# Design review: a nanobody against a Campylobacter NlpC/P60 family protein

The surface that this nanobody covered on its target, an NlpC/P60 family protein from Campylobacter, was made up of strands together with neighbouring helices and loops. It presented a mixture of hydrophobic, polar and charged side chains.

Target sequence: MRVADLIGTPFSELDCFALVRKCYEIERGIVIPPARSPHDRAKMVFSEFLAEISSNWHRVNRQKGVCVALRYDMAHPKIVTHFGYMIDENHLIHTTSQTGAIMENIKIYEKLVEGYYDYK

Starting nanobody sequence: QLQLVESGGGLVQPGGSLRLSCEASGFTFTDYNAGWYRQAPGKQRELVAYIADDGITLYADSVKGRFTISRDNAKNTVYLQMNSLRPEDTAIYYCAKFVRLRPGYYSEYWGKGTPVTVSS

Computed backbone of the complex, before any changes:
Amino acid sequence: MRVADLIGTPFSELDCFALVRKCYEIERGIVIPPARSPHDRAKMVFSEFLAEISSNWHRVNRQKGVCVALRYDMAHPKIVTHFGYMIDENHLIHTTSQTGAIMENIKIYEKLVEGYYDYK
Amino acid sequence: QLQLVESGGGLVQPGGSLRLSCEASGFTFTDYNAGWYRQAPGKQRELVAYIADDGITLYADSVKGRFTISRDNAKNTVYLQMNSLRPEDTAIYYCAKFVRLRPGYYSEYWGKGTPVTVSS
Repeated sequence: MRVADLIGTPFSELDCFALVRKCYEIERGIVIPPARSPHDRAKMVFSEFLAEISSNWHRVNRQKGVCVALRYDMAHPKIVTHFGYMIDENHLIHTTSQTGAIMENIKIYEKLVEGYYDYK
Repeated sequence: QLQLVESGGGLVQPGGSLRLSCEASGFTFTDYNAGWYRQAPGKQRELVAYIADDGITLYADSVKGRFTISRDNAKNTVYLQMNSLRPEDTAIYYCAKFVRLRPGYYSEYWGKGTPVTVSS
């Protein structure tokens, strides 16, 4: 299975963090446990979300093979509400309820990036 | 209303080639990602090839090295060159365009499909 096989997967089958976890498994052979509750993530401030999962996540520079965190919801501009996986230095794969999984240039989201994180 | 029209499908012998075209009627746009998908009887629709708005491409493993996706923004058209066709490539082929209206917001367009049959 390859990351290309994930393109078009509906958001209902693979939400944004589940997509990142799948990419780590496919590309790097790393199995990341699921987040506690996807329902609560849309309402949590970034620090509360990281505390739930952060003992194994480390802030890194932009690079291939890592998670990118986005302040994606304009109604909640100070919290991280979205994640993607960096397939190279310039491109992410991420999923939206409108498109399912897609690949895009990270430059489009440059002002929304909170940071990049790698799982240990 | 924007419509996508696929053409170039048909009956072809194994080892043969076809070139699919996906033309959009109406307004020209360049901020879109596009993909070719296929669906064989009794199977789920699957991605075949994907092209981002910056030209980067992804392919399903089953077609890599045989199929090439490309785009011509001046003609508002996306192509799929299919070489070394096999009976397993028999399916209805669909074009999709995911037009980005702004970061994180998309309009999704699908064609009605063009049948491809690979048989001796």

Every structure and outcome here reflects a computed view of the interface, and none was measured in a laboratory. Residues are numbered sequentially along each chain, without an antibody numbering scheme. Each design was made from the best one so far, called the template, and compared with it.

In the starting model, the binder's CDR2 and nearby framework lay over target I7, H91 and M103, while CDR3 reached target T99, E104, I108 and Y109.

## 1. R100K

For the binder carrying R100K, the predicted association with the target was disfavored relative to the template. In CDR3, R100 had formed a salt bridge with target E104 and rested against target I108. The variant could not be placed with confidence, so its contacts were unknown. Lysine keeps the positive charge, which suggested that arginine's reach or its broad guanidinium group also mattered.

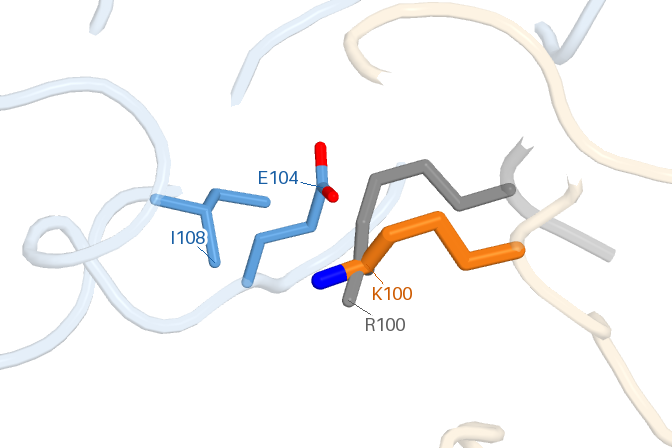
R100K is shown with target E104 and I108, with the old side chain in gray, the new one in orange and target residues in blue. Only one of the repeated predictions is pictured each time, with dashes for its possible hydrogen bonds; the discussion ignores those that don't recur across predictions.

## 2. G104P

With G104P, modelled binding got worse. The backbone of this CDR3 glycine had made a hydrogen bond to target Y109, and no reliable pose emerged after the change. Proline has no amide hydrogen and restricts the backbone, either of which may have disturbed the loop.

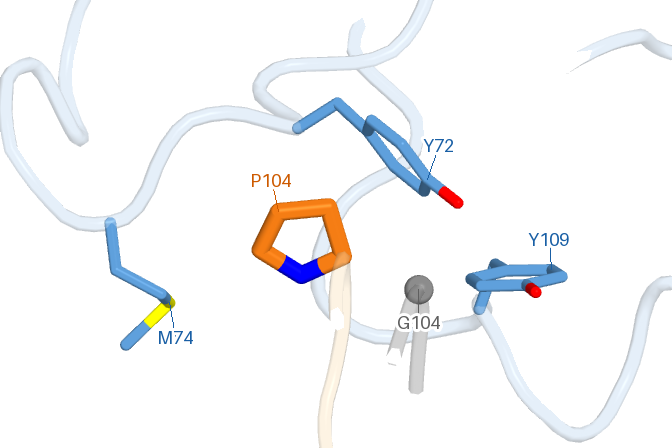
G104P is shown with target Y72, M74 and Y109.

## 3. Y50F

What Y50F did was reduce predicted binding. In CDR2, Y50 had lain against target I7, I102 and M103 and hydrogen-bonded to the backbone of M103. Phenylalanine retains the ring and lacks only the hydroxyl, yet the binder's placement became uncertain. The hydrogen bond had probably helped to fix the ring on this hydrophobic patch.

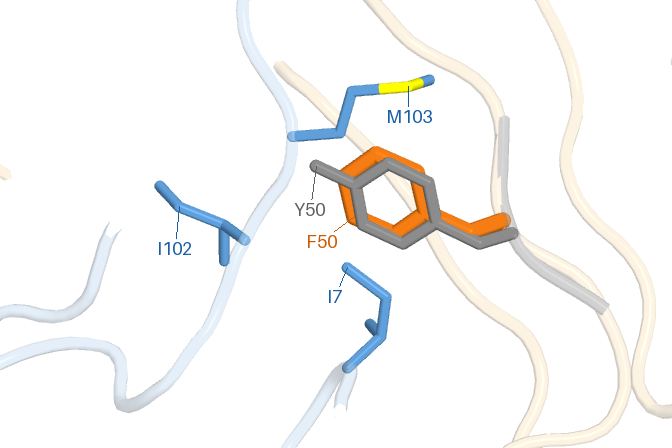
Y50F is shown with target I7, I102 and M103.

## 4. Y50I/D54H

For the binder carrying Y50I/D54H, computed association was less favorable than for the template. Isoleucine removed both the ring and the hydroxyl of Y50, while histidine replaced a CDR2 aspartate that had hydrogen-bonded to target H91 and N105. The model gave no dependable pose, and the cost could not be divided between the two changes.

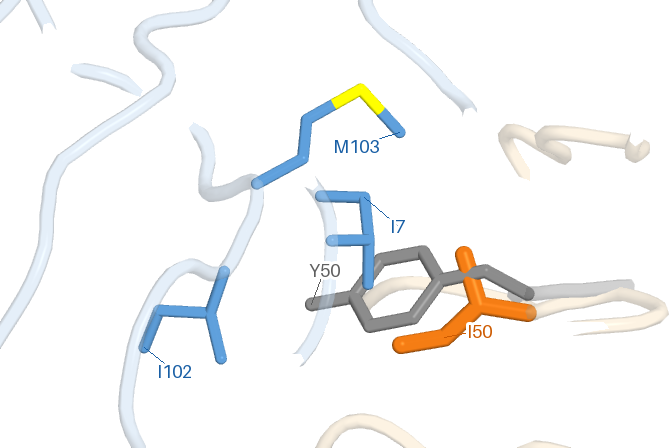
Y50I is shown laid onto the template's pose, with target I7, I102 and M103.

## 5. Y50L/A52L

When it came to Y50L/A52L, predicted binding worsened. Leucine at binder position 50 could not reproduce the hydrogen bond to the backbone of target M103. A52, also in CDR2, had only grazed that methionine, and a larger side chain may have crowded the site. With both changes made together and no trustworthy pose, neither explanation could be confirmed.

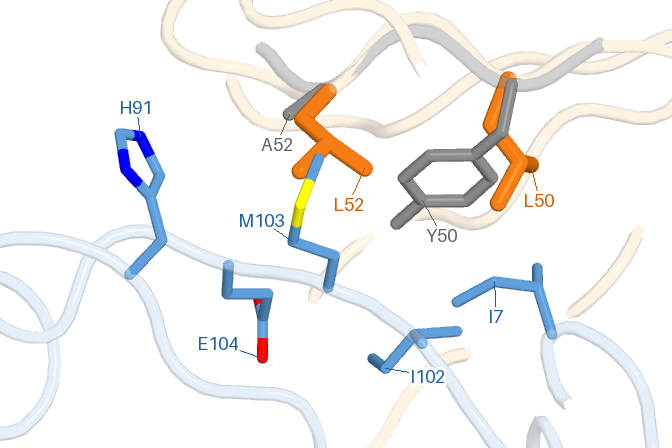
Y50L/A52L is shown laid onto the template's pose, with target I7, H91, I102, M103 and E104.

## 6. R100H

The effect of R100H was to reduce expected binding. Histidine is shorter than arginine and mostly uncharged at neutral pH, making it an unlikely substitute in the salt bridge with target E104. As with lysine, the complex was not confidently modelled. Both results pointed to a need for arginine's combination of length, shape and charge.

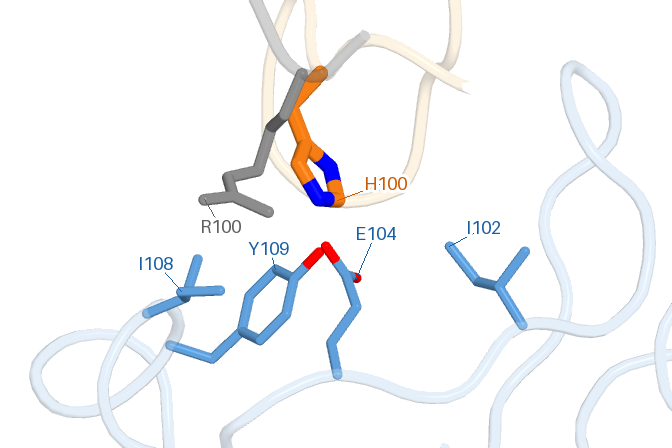
R100H is shown laid onto the template's pose, with target I102, E104, I108 and Y109.

## 7. L58Y

For the binder carrying L58Y, predicted association was strongly favored over the template. The CDR2 leucine had touched target A4, I7 and M103. Tyrosine kept A4 and I7, gave up M103, and both packed against and hydrogen-bonded to target D5. Elsewhere, binder D61 stopped packing against target R2.

The gain plausibly came from a side chain that suited both sides of this site, with a ring for the nonpolar residues and a hydroxyl for the helical aspartate. This design became the template.

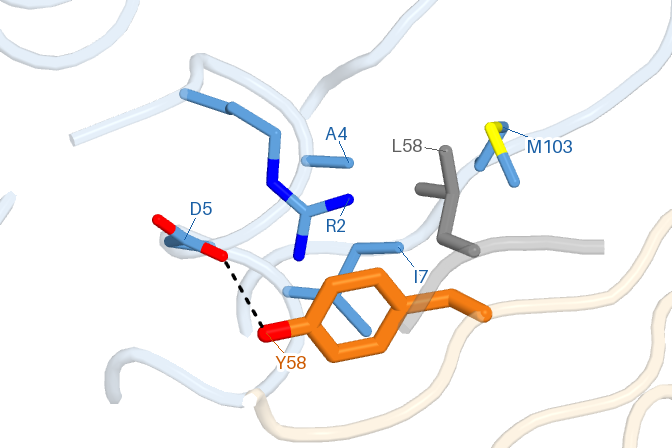
L58Y is shown with target R2, A4, D5, I7 and M103.

## 8. N33Q

With N33Q, modelled binding got worse. In CDR1, N33 had hydrogen-bonded to target E104, and glutamine kept that bond while adding some packing. However, binder Y50 lost contact with target I102, binder I56 lost target M103, and binder D53 came close to the like charge of target E104. Binder Y58 gained contact with target R2 and binder D61 moved clear of target D5, apparently without compensating. The longer side chain may have preserved its own bond at the expense of the fit of CDR2.

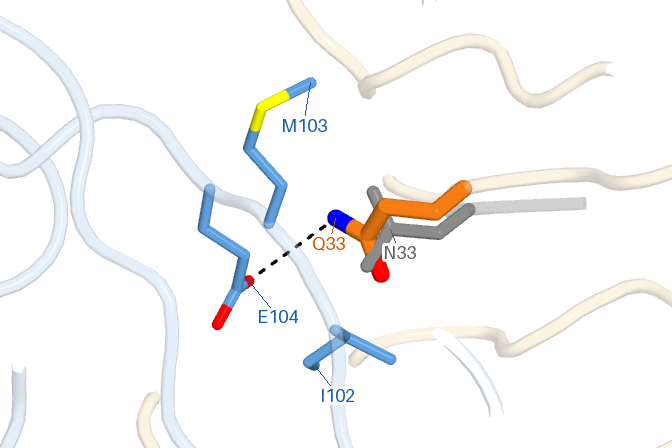
N33Q is shown with target I102, M103 and E104.

## 9. N33D/R100H

What N33D/R100H did was sharply reduce predicted binding. Both original residues had engaged target E104, one by a hydrogen bond and the other by a salt bridge. The pair of changes introduced a negative charge near that glutamate while removing its positive partner. Repulsion was a reasonable explanation, although no credible pose was available and N33D was never tried alone.

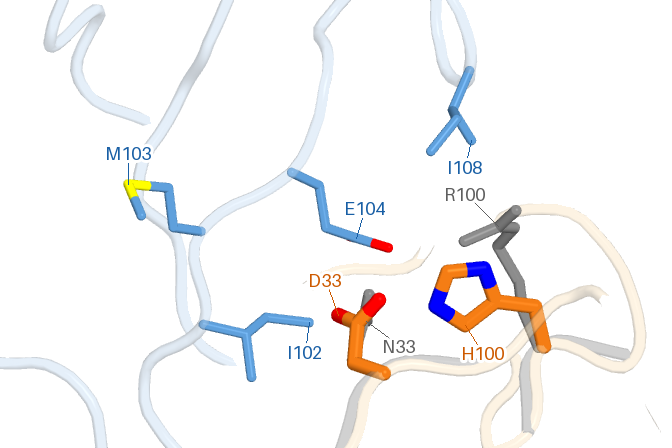
N33D/R100H is shown laid onto the template's pose, with target I102, M103, E104 and I108.

## 10. D54N/F98L

For the binder carrying D54N/F98L, computed association was heavily disfavored relative to the template. D54 had hydrogen-bonded to target H91 and N105, and F98 in CDR3 had rested on target T99. The variant's placement was unresolved. Asparagine can still form hydrogen bonds but lacks the charge, and leucine is still hydrophobic but lacks the flat ring. Either loss, or both, could have been responsible.

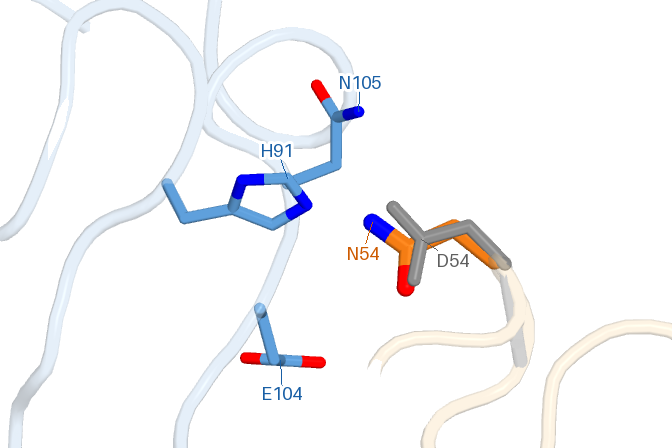
D54N is shown laid onto the template's pose, with target H91, E104 and N105.

## 11. D53M

When it came to D53M, expected binding declined. This CDR2 position made little direct contact: aspartate had just brushed target I108, and methionine just brushed target E104. The losses appeared in CDR3, where R100 gave up its salt bridge with target E104 and P103 left target I108. The cost therefore seemed indirect, perhaps because D53 had helped to position the neighbouring loop.

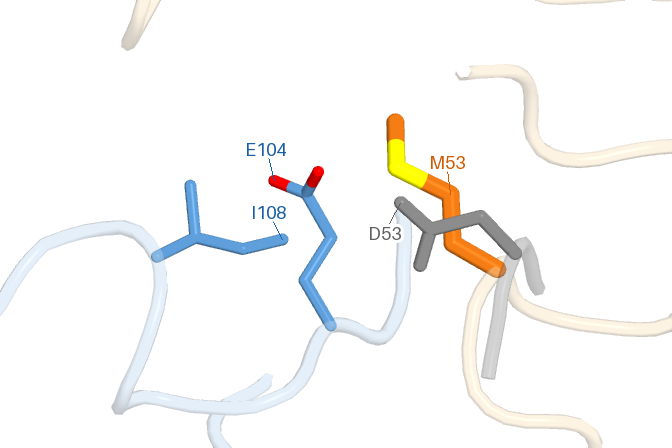
D53M is shown with target E104 and I108.

## 12. Y58I

The effect of Y58I was to weaken predicted binding. Isoleucine touched target A4, I7 and M103, as the original leucine had, and lost both the packing and the hydrogen bond with target D5. Two aliphatic residues had now ranked below tyrosine, supporting the inference that reaching D5 was worth more here than touching M103.

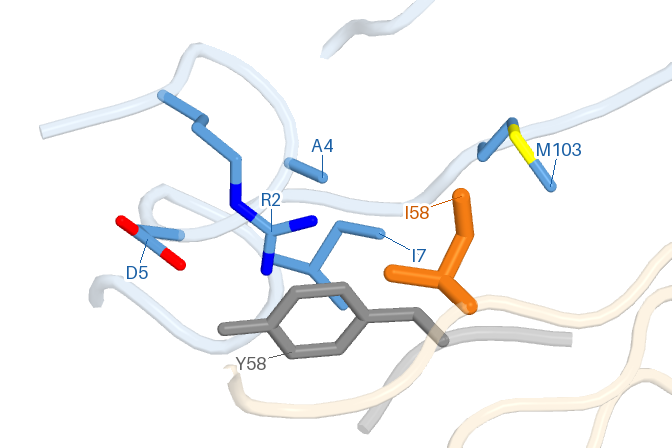
Y58I is shown with target R2, A4, D5, I7 and M103.

## 13. Y58D

For the binder carrying Y58D, modelled association was far less favorable than for the template, and no pose could be trusted. Aspartate removed the ring that had covered target A4 and I7, and in the template's pose it would have put a negative charge near target D5. That double penalty may explain why it fared worse than isoleucine.

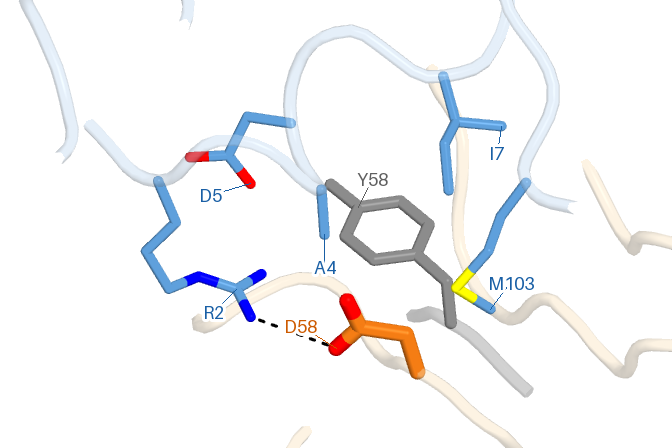
Y58D is shown with target R2, A4, D5, I7 and M103.

## 14. F98Y

With F98Y, predicted binding got better. Tyrosine rested on target T99 just as phenylalanine had, with no new hydrogen bond to the target. Elsewhere, binder D61 was no longer close to the like charge of target D5, and binder Y50 lost contact with target I102. These contacts did not clearly explain the gain. F98Y joined L58Y in the template.

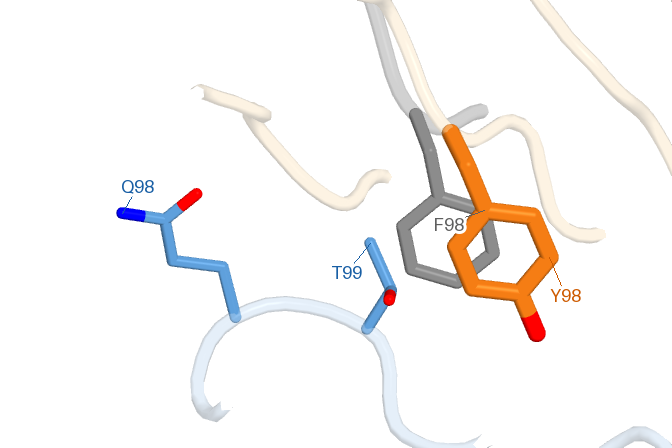
F98Y is shown with target Q98 and T99.

## 15. G104T/Y106M

What G104T/Y106M did was boost computed binding. In the current template, G104 only skimmed target Y72, Q98 and Y109, whereas threonine packed against Y72 and hydrogen-bonded to its backbone. Further along CDR3, methionine kept the contacts of Y106 with target T99, I102 and E104, but lost target T96 and the hydrogen bonds to target Q98, E104 and Y109.

The wider interface also shifted. Binder Y37 met target G8, and binder Y58 added hydrogen bonds to target R2 and the backbone of target D5. Binder N33 lost its bond to target E104, and binder R100 and P103 left target I108. The new hold on the Y72 loop may have helped to offset these losses, but neither change was isolated. Both were carried forward.

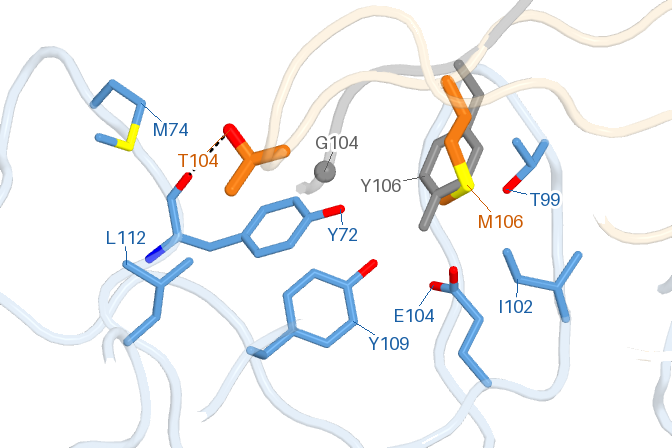
G104T/Y106M is shown with target Y72, M74, T99, I102, E104, Y109 and L112.

## 16. I56V/E108S

For the binder carrying I56V/E108S, predicted association was favored over the template. In CDR2, valine preserved isoleucine's packing against target H91. In CDR3, E108 had scarcely reached target Q98 and T99, while serine hydrogen-bonded to the backbone of Q98. Binder Y58 lost its bond to the backbone of target D5, and binder M106 left target T99. A short polar side chain may have fitted the Q98 loop better, although valine could also have contributed. Both changes entered the template.

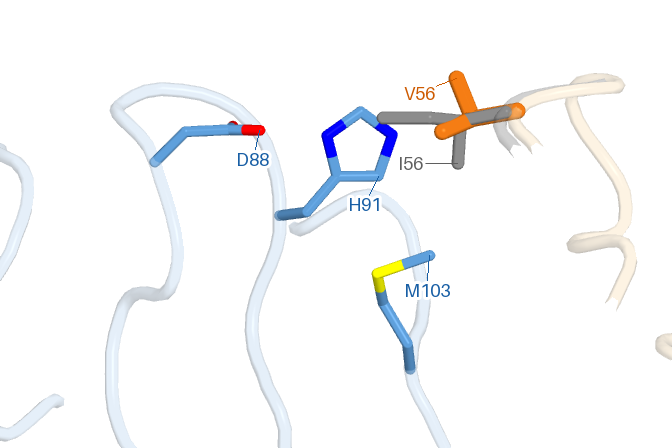
I56V is shown with target D88, H91 and M103.

## 17. M106L

When it came to M106L, modelled binding stayed about where it was. Methionine had packed against target I102, while leucine made only glancing contact with it and with target Y72, Q98, T99, E104 and Y109. The methionine's packing thus seemed to add little in this setting. The template kept M106.

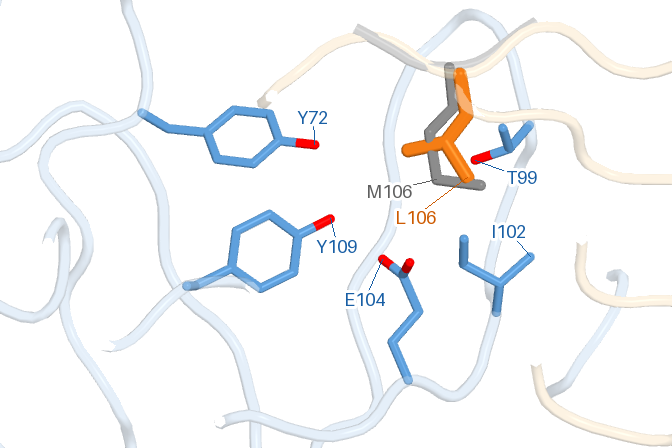
M106L is shown with target Y72, T99, I102, E104 and Y109.

## The resulting design

Design 16 was the best overall, and its predicted binding was far better than that of the starting nanobody. It carried I56V/L58Y/F98Y/G104T/Y106M/E108S, and its interface was modelled with confidence.

Final nanobody sequence: QLQLVESGGGLVQPGGSLRLSCEASGFTFTDYNAGWYRQAPGKQRELVAYIADDGVTYYADSVKGRFTISRDNAKNTVYLQMNSLRPEDTAIYYCAKYVRLRPTYMSSYWGKGTPVTVSS

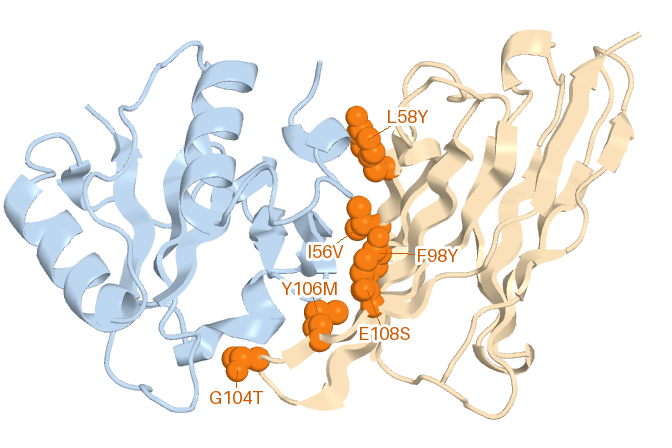
The whole final complex is shown with the target in pale blue, the binder in pale orange and the side chains that differ from the start as orange spheres.

## What this target wants from a binder

In CDR2, the predictions favored tyrosines that combined packing with a hydrogen bond. Y50 covered target I7 and M103 and bonded to the M103 backbone. Y58, the largest gain from a single change, ended up against target R2, A4 and D5, bonding to both charged residues. D54 bonded to target H91 and N105, although its replacements were only tested in pairs. Either valine or isoleucine at binder position 56 supplied packing against target H91.

In CDR3, the predictions favored arginine at 100, paired with target E104, and tyrosine at 98, over target T99 and I102. Small hydroxyl-bearing residues at 104 and 108 reached the target backbone at Y72 and Q98, though each arrived with a second change. Position 106 accepted methionine or leucine about equally.

The predictions argued against removing the hydroxyl at binder position 50, placing an aliphatic or especially an acidic residue at 58, substituting lysine or histidine at 100, and putting proline at 104. The pairs N33D/R100H and D54N/F98L were particularly costly. N33Q and D53M were also disfavored, with contacts lost at other positions, so a change near target E104 is best judged across the whole modelled interface.